# Antibody Fv variants against a mycobacterial Roadblock/LAMTOR2 domain

The starting design was an antibody Fv that sat across a strand and the neighbouring helices of a Roadblock/LAMTOR2 domain-containing protein from Mycobacteriaceae. All structures and effects on binding here were computed, so they are plausible estimates and not measurements.

Target sequence: MSVSWRETASDDCQADFDALLDECIGIAANNLVRNWGLDPTAIAVDARGGKSVVMAEDSHGLSSREELVNSLRSSASAIRSFAIVSRVSDDSADTLIEIHLEHRDIAIQMVFPYEIPDSATFDLGTPRSAVADHRLFTREYR

Starting design: VH: QVQLVQSGAEVKKPGASVKVSCKAFGYTSTKYIMHWVRQAPGQGLEWVGWIYFGSDITNYAQKFQGRVTMTRDTSISTAYMELSRLRSDDTAVYYCARARNYLTGFDIWGQGTMVTVSS VL: DIQMTQSPSSVSASVGDRVTIACRASESIGIALNWYQQRPGKAPQLLIYAADRLESGVPSRFSGSGSGTDFTLTINSLQPEDFATYYCQQSFFSPNTFGGGTKLEIK

HC and LC mark the binder's heavy and light chains. Numbering is sequential along each chain, with no antibody scheme applied.

The target strand from K51 to M55 ran through the middle of the site. HC I33, W50 and Y52 gathered around target V53, while HC N101 and Y102 lay against target V54. On one flank, HC S55 and I57 met target I27 in a helix, and HC T30 and T74 met target W36 in a loop. On the other, LC F92, F93 and S94 surrounded target D46.

Each candidate was made from the best design so far, called the parent, and compared with it.

Candidate 1. For the HC K31→N variant, predicted binding to the target deteriorated. In CDR-H1, the lysine had formed a salt bridge with D39 in a target loop. Asparagine is shorter and uncharged, so loss of that pairing was the likely cost, although the new side chain could not be placed reliably. The parent was kept.

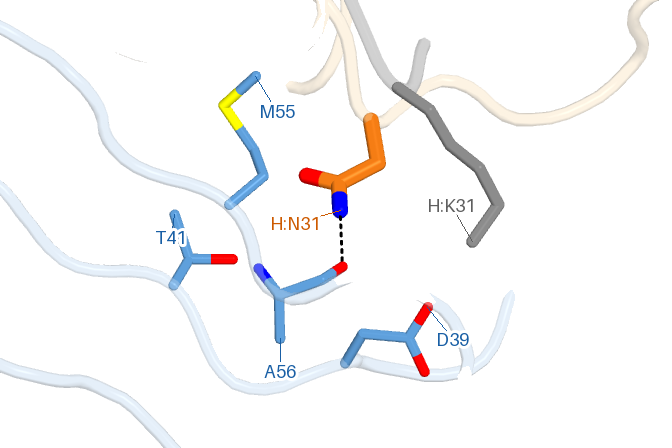
HC K31→N is shown with the old side chain in gray, the new one in orange, and target D39, T41, M55 and A56 in blue. These views use one predicted model apiece and draw its polar contacts as dashes; the discussion ignores those that don't recur across predictions.

Candidate 2. The computed effect of HC N101→Y with LC E27→F on binding, judged against the parent, was a large reduction. HC N101 in CDR-H3 had rested on target V54, and LC E27 in CDR-L1 had made a salt bridge with target R48. Neither replacement had a dependable position. Phenylalanine cannot supply the negative charge, and tyrosine may have crowded the strand, but their shares of the loss could not be separated. Both were dropped.

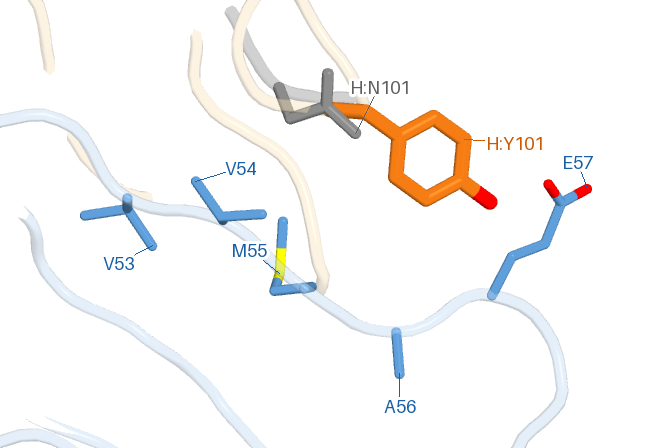
HC N101→Y is shown beside the target stretch from V53 to E57.

Candidate 3. In the modelled complex, the LC S94→K variant bound far less favorably than the parent and was set aside. This CDR-L3 serine had hydrogen-bonded to target D46 through its backbone. Lysine might seem a natural partner for an aspartate, but a backbone bond depends on the loop lying close, and a long side chain may have prevented that. The variant's geometry was too uncertain to confirm this.

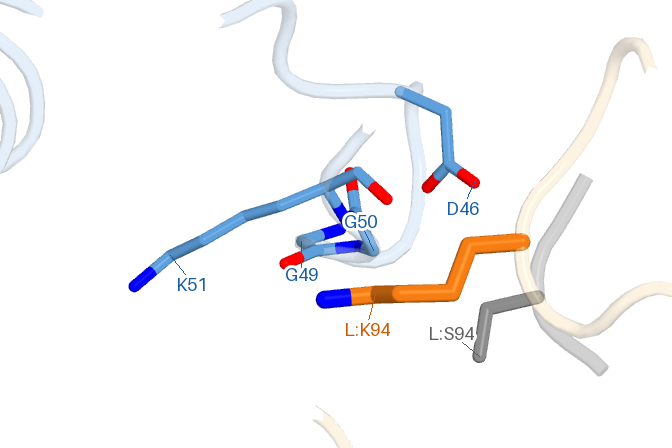
LC S94→K is laid onto the parent's pose near target D46, G49, G50 and K51.

Candidate 4. With HC Y102→R and HC L103→M, both in CDR-H3, predicted binding deteriorated sharply. The tyrosine had packed against target S52, V54 and S75, with hydrogen bonds to S75 and the backbone of S71. The leucine had only grazed target S71 and S74. No clear arrangement emerged for the new residues. Losing a ring that combined packing with polar bonds seemed the likelier cause, though neither substitution was tested alone. The parent stood.

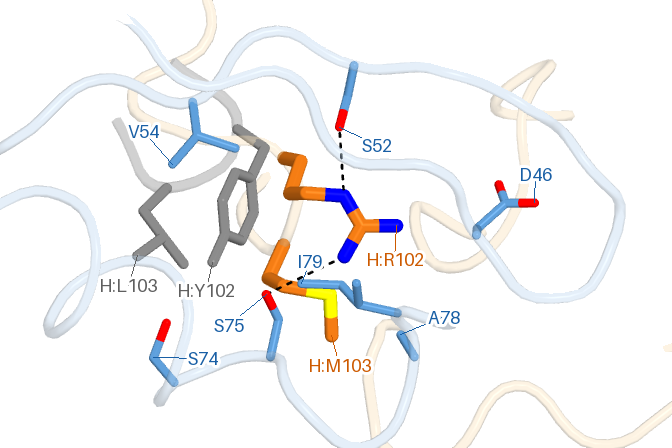
HC Y102→R and HC L103→M are shown with target S52, V54, S74 and S75.

Candidate 5. The expected effect of HC Y52→K with LC D52→N was a large reduction in binding, and neither was kept. HC Y52 in CDR-H2 had covered a hydrophobic patch made of target I27, V53 and M55, whereas LC D52 in CDR-L2 had made no lasting contact. The variant's placement was unresolved. Burying a charged amine on that patch would be costly, which pointed to the lysine without proving it responsible.

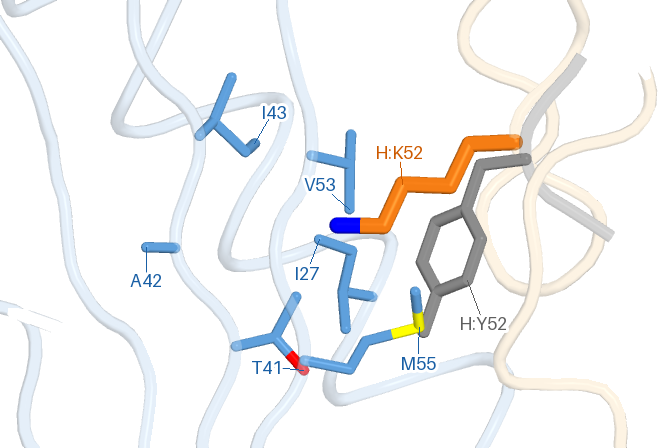
HC Y52→K is overlaid on the parent's pose beside target I27, I43, V53 and M55.

Candidate 6. The variant with HC W50→N and HC Y52→Q was predicted to bind much less favorably than the parent. The tryptophan had lain against target K51 and V53, and the tyrosine against target I27, V53 and M55. Neither amide could be located with confidence. Exchanging both CDR-H2 rings for smaller polar groups probably removed much of the nonpolar cover over target V53. The parent remained.

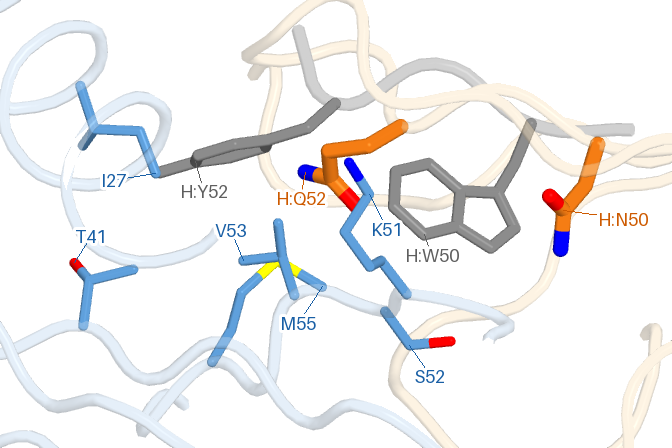
HC W50→N and HC Y52→Q are shown with target I27, K51, V53 and M55.

Candidate 7. For HC Y52→P with HC S55→N, binding was predicted to deteriorate greatly. Both original residues had touched target I27, and the tyrosine had also reached target V53 and M55. The prediction gave no trustworthy replacement contacts. Proline is nonpolar, but it has little reach and restricts the backbone, so it may have distorted CDR-H2. The asparagine could also have contributed, and both were discarded.

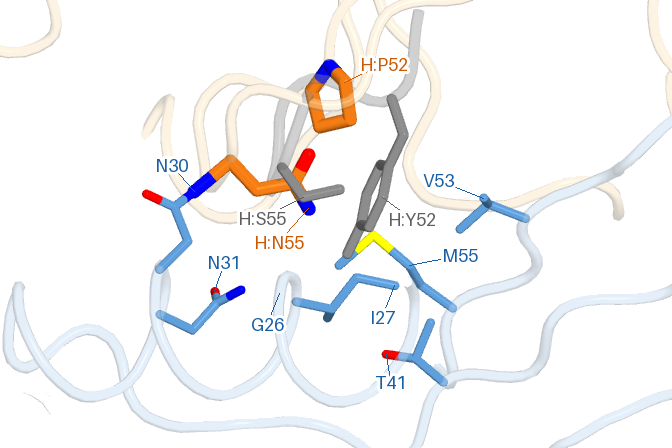
HC Y52→P and HC S55→N are shown near target I27, N30, N31, V53 and M55.

Candidate 8. Judged against the parent, LC F92→L with LC F93→R brought a large reduction in computed binding. Both CDR-L3 phenylalanines had packed against target D46 and A78. LC F92 had also reached target S52, S75 and I79, and its backbone had hydrogen-bonded to S52. The new side chains had no well-defined positions. A flexible, charged arginine may have been a poor substitute for a ring beside target A78, but the pair did not isolate that effect. Neither was retained.

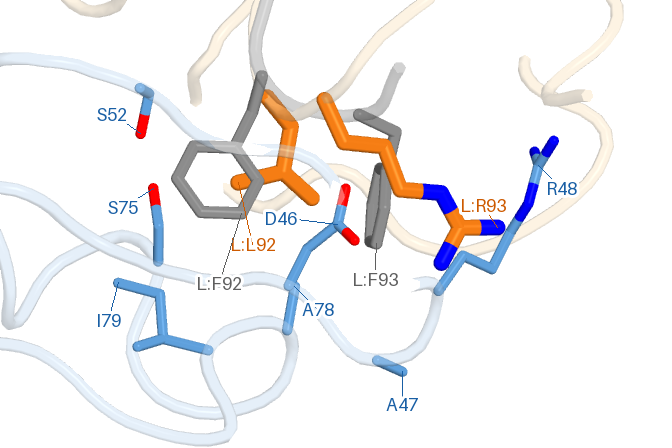
LC F92→L and LC F93→R are shown with target D46, S52, S75, A78 and I79.

Candidate 9. In the modelled complex, the HC Y52→L variant bound far more favorably than the parent and replaced it. Leucine contacted the same target residues as tyrosine had: I27, V53 and M55. Elsewhere, HC Y102 gained a backbone-to-backbone hydrogen bond with target V53, and LC S94 came to rest on target G50. A compact hydrophobic side chain probably let the Fv settle closer to the strand. Leucine also avoided the polarity of lysine and glutamine and the backbone restriction of proline.

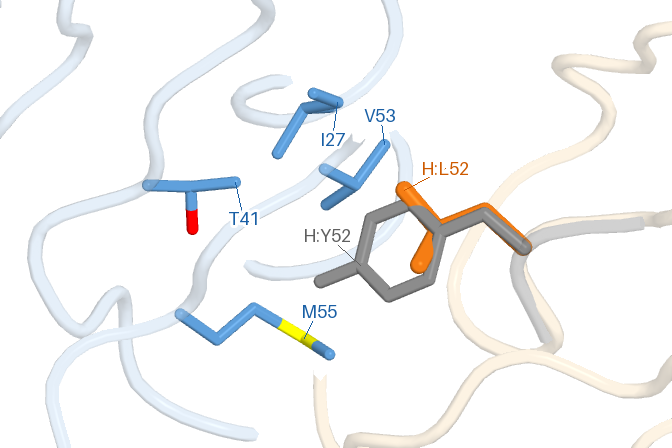
HC Y52→L is shown with target I27, T41, V53 and M55.

Candidate 10. With HC G54→N and LC F93→Y, predicted binding improved, and both were carried forward. The CDR-H2 glycine had only brushed target N30, N31 and W36. Asparagine packed against target N31 and W36 and hydrogen-bonded to N31 through both backbone and side chain. LC Y93 kept the ring contacts with target D46 and A78. HC K31 and N101 gained hydrogen bonds to the target backbone at A56 and M55, respectively. Against that, target S71 lost its bond with HC Y102 and its packing with HC L103, and LC F92 lost its bond to target S52. The asparagine's new contacts offered a plausible explanation, but the gain belonged to the pair.

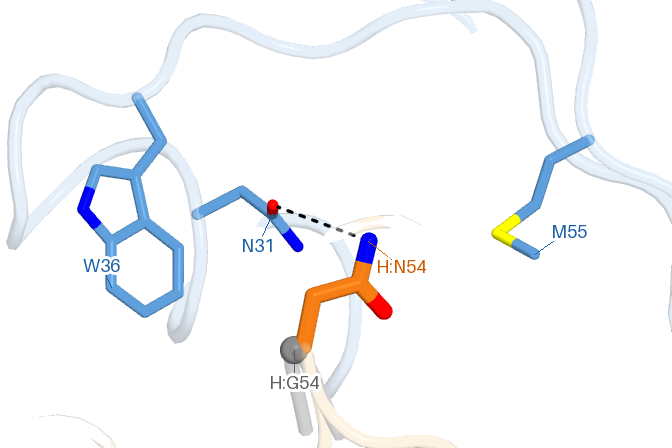
HC G54→N is shown with target N31, W36 and M55.

Candidate 11. The predicted effect of HC T58→E with LC S94→Y was a large reduction in binding, so the parent stayed. HC T58 in CDR-H2 had scarcely reached target K51, while LC S94 had held its backbone bond to target D46 and sat against G50. The variant could not be positioned reliably, leaving any pairing of glutamate with target K51 unconfirmed. Together with candidate 3, the result suggested little room at LC 94, although the glutamate may have shared the blame.

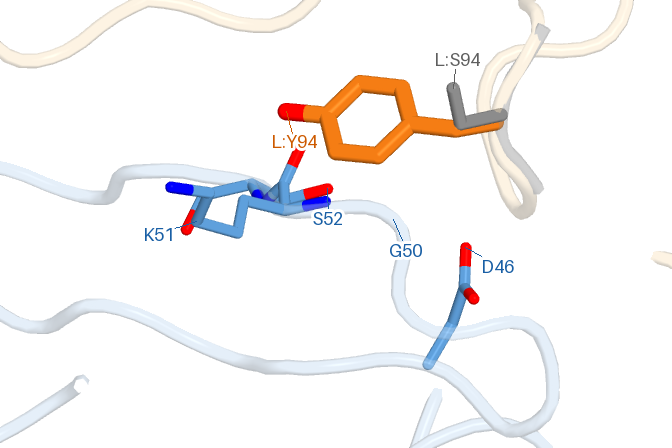
LC S94→Y is laid onto the parent's pose beside target D46, G50, K51 and S52.

Candidate 12. The variant with HC R100→I and LC F92→T was predicted to bind more favorably and became the parent. HC R100 in CDR-H3 had already lost its original salt bridge with target E57 and only skimmed M55, and isoleucine made similarly light contact with both. LC F92 had packed against target S75 and A78, whereas threonine merely grazed these and D46. These local contacts did not explain the gain. Nearby, however, HC Y102 regained its hydrogen bond to the backbone of target S71, and both it and HC L103 packed against that residue. The smaller side chains may together have let CDR-H3 lie better against the helix.

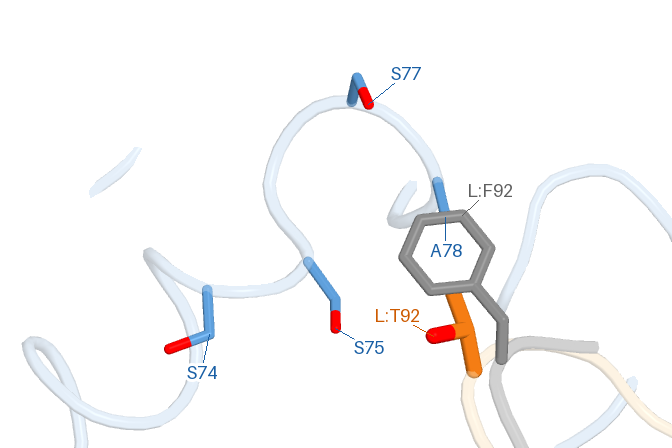
LC F92→T is shown with target S74, S75, S77 and A78.

Candidate 13. For HC K31→H with HC Y102→L, computed binding deteriorated severely, and both were rejected. Histidine gave up the lysine's salt bridge with target D39 and its bond to the backbone of A56, making only glancing contact with target N31, W36, D39 and M55. Leucine still met target V54 but lost the tyrosine's packing on target S52, S71 and S75 and its hydrogen bonds with V53, S71 and S75. HC L103 also lost its packing on target S74. Both substitutions probably contributed, in line with candidates 1 and 4.

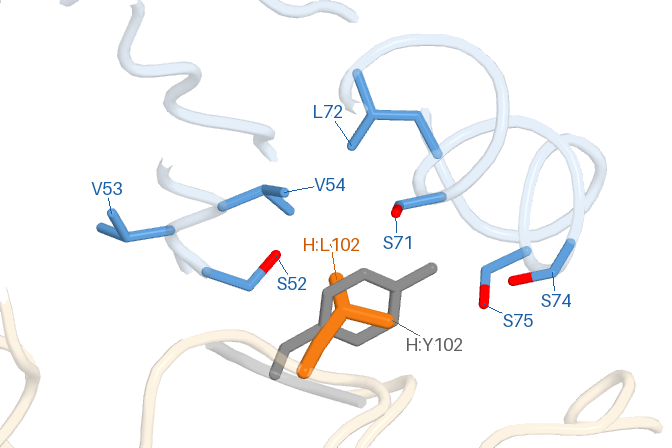
HC Y102→L is shown with target S52, V53, V54, S71 and S75.

Candidate 14. The effect of LC Y93→R on modelled binding was a large reduction, and the parent was kept. Tyrosine had lain against target D46 and A78, while the arginine's position remained uncertain. Unlike candidate 8, this tested arginine alone. Despite the nearby aspartate, the site appeared to prefer an aromatic ring, and target R48 may also have repelled a positive charge.

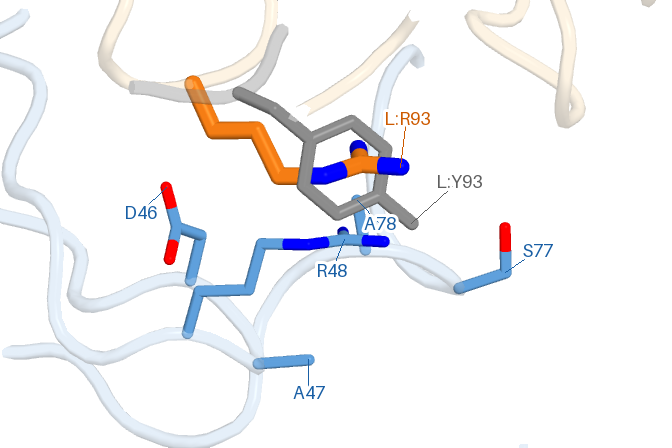
LC Y93→R is overlaid on the parent's pose near target D46, R48, S77 and A78.

The best design overall was candidate 12, which carried HC Y52→L, G54→N and R100→I with LC F92→T and F93→Y. It was predicted to bind far better than the starting design, and its interface was modelled with confidence.

Final design: VH: QVQLVQSGAEVKKPGASVKVSCKAFGYTSTKYIMHWVRQAPGQGLEWVGWILFNSDITNYAQKFQGRVTMTRDTSISTAYMELSRLRSDDTAVYYCARAINYLTGFDIWGQGTMVTVSS VL: DIQMTQSPSSVSASVGDRVTIACRASESIGIALNWYQQRPGKAPQLLIYAADRLESGVPSRFSGSGSGTDFTLTINSLQPEDFATYYCQQSTYSPNTFGGGTKLEIK

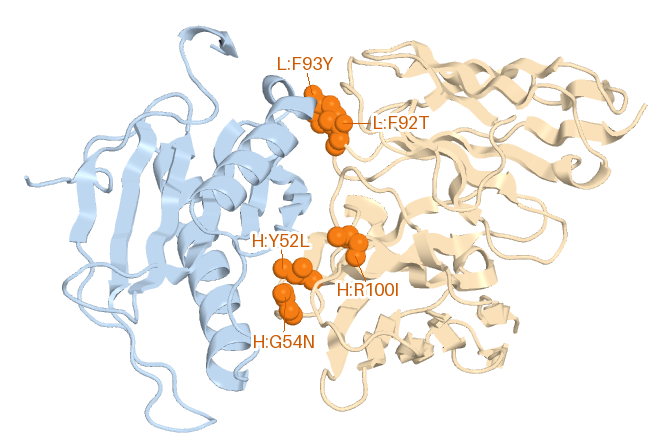
The whole final complex is shown with the target in pale blue, the binder in pale orange and the side chains that differ from the start as orange spheres.

The predictions favored a binder that covered target I27, V53 and M55 with nonpolar side chains. Leucine was the best residue tried at HC 52, alongside HC I33 and W50. Between the target's central strand and the helix carrying S71 and S75, they favored tyrosine at HC 102 for its combination of packing and hydrogen bonds.

Around that core, the preferred residues were lysine at HC 31 facing target D39, an aromatic ring at LC 93 against target D46 and A78, and a small residue at LC 94 whose backbone could reach D46. Asparagine at HC 54, bonding to target N31, and smaller side chains at HC 100 and LC 92 were supported only by paired substitutions. The predictions argued against bulk at LC 94 and arginine at LC 93. From pairs alone, they also disfavored lysine, glutamine or proline at HC 52 and loss of the rings at HC 50 and HC 102.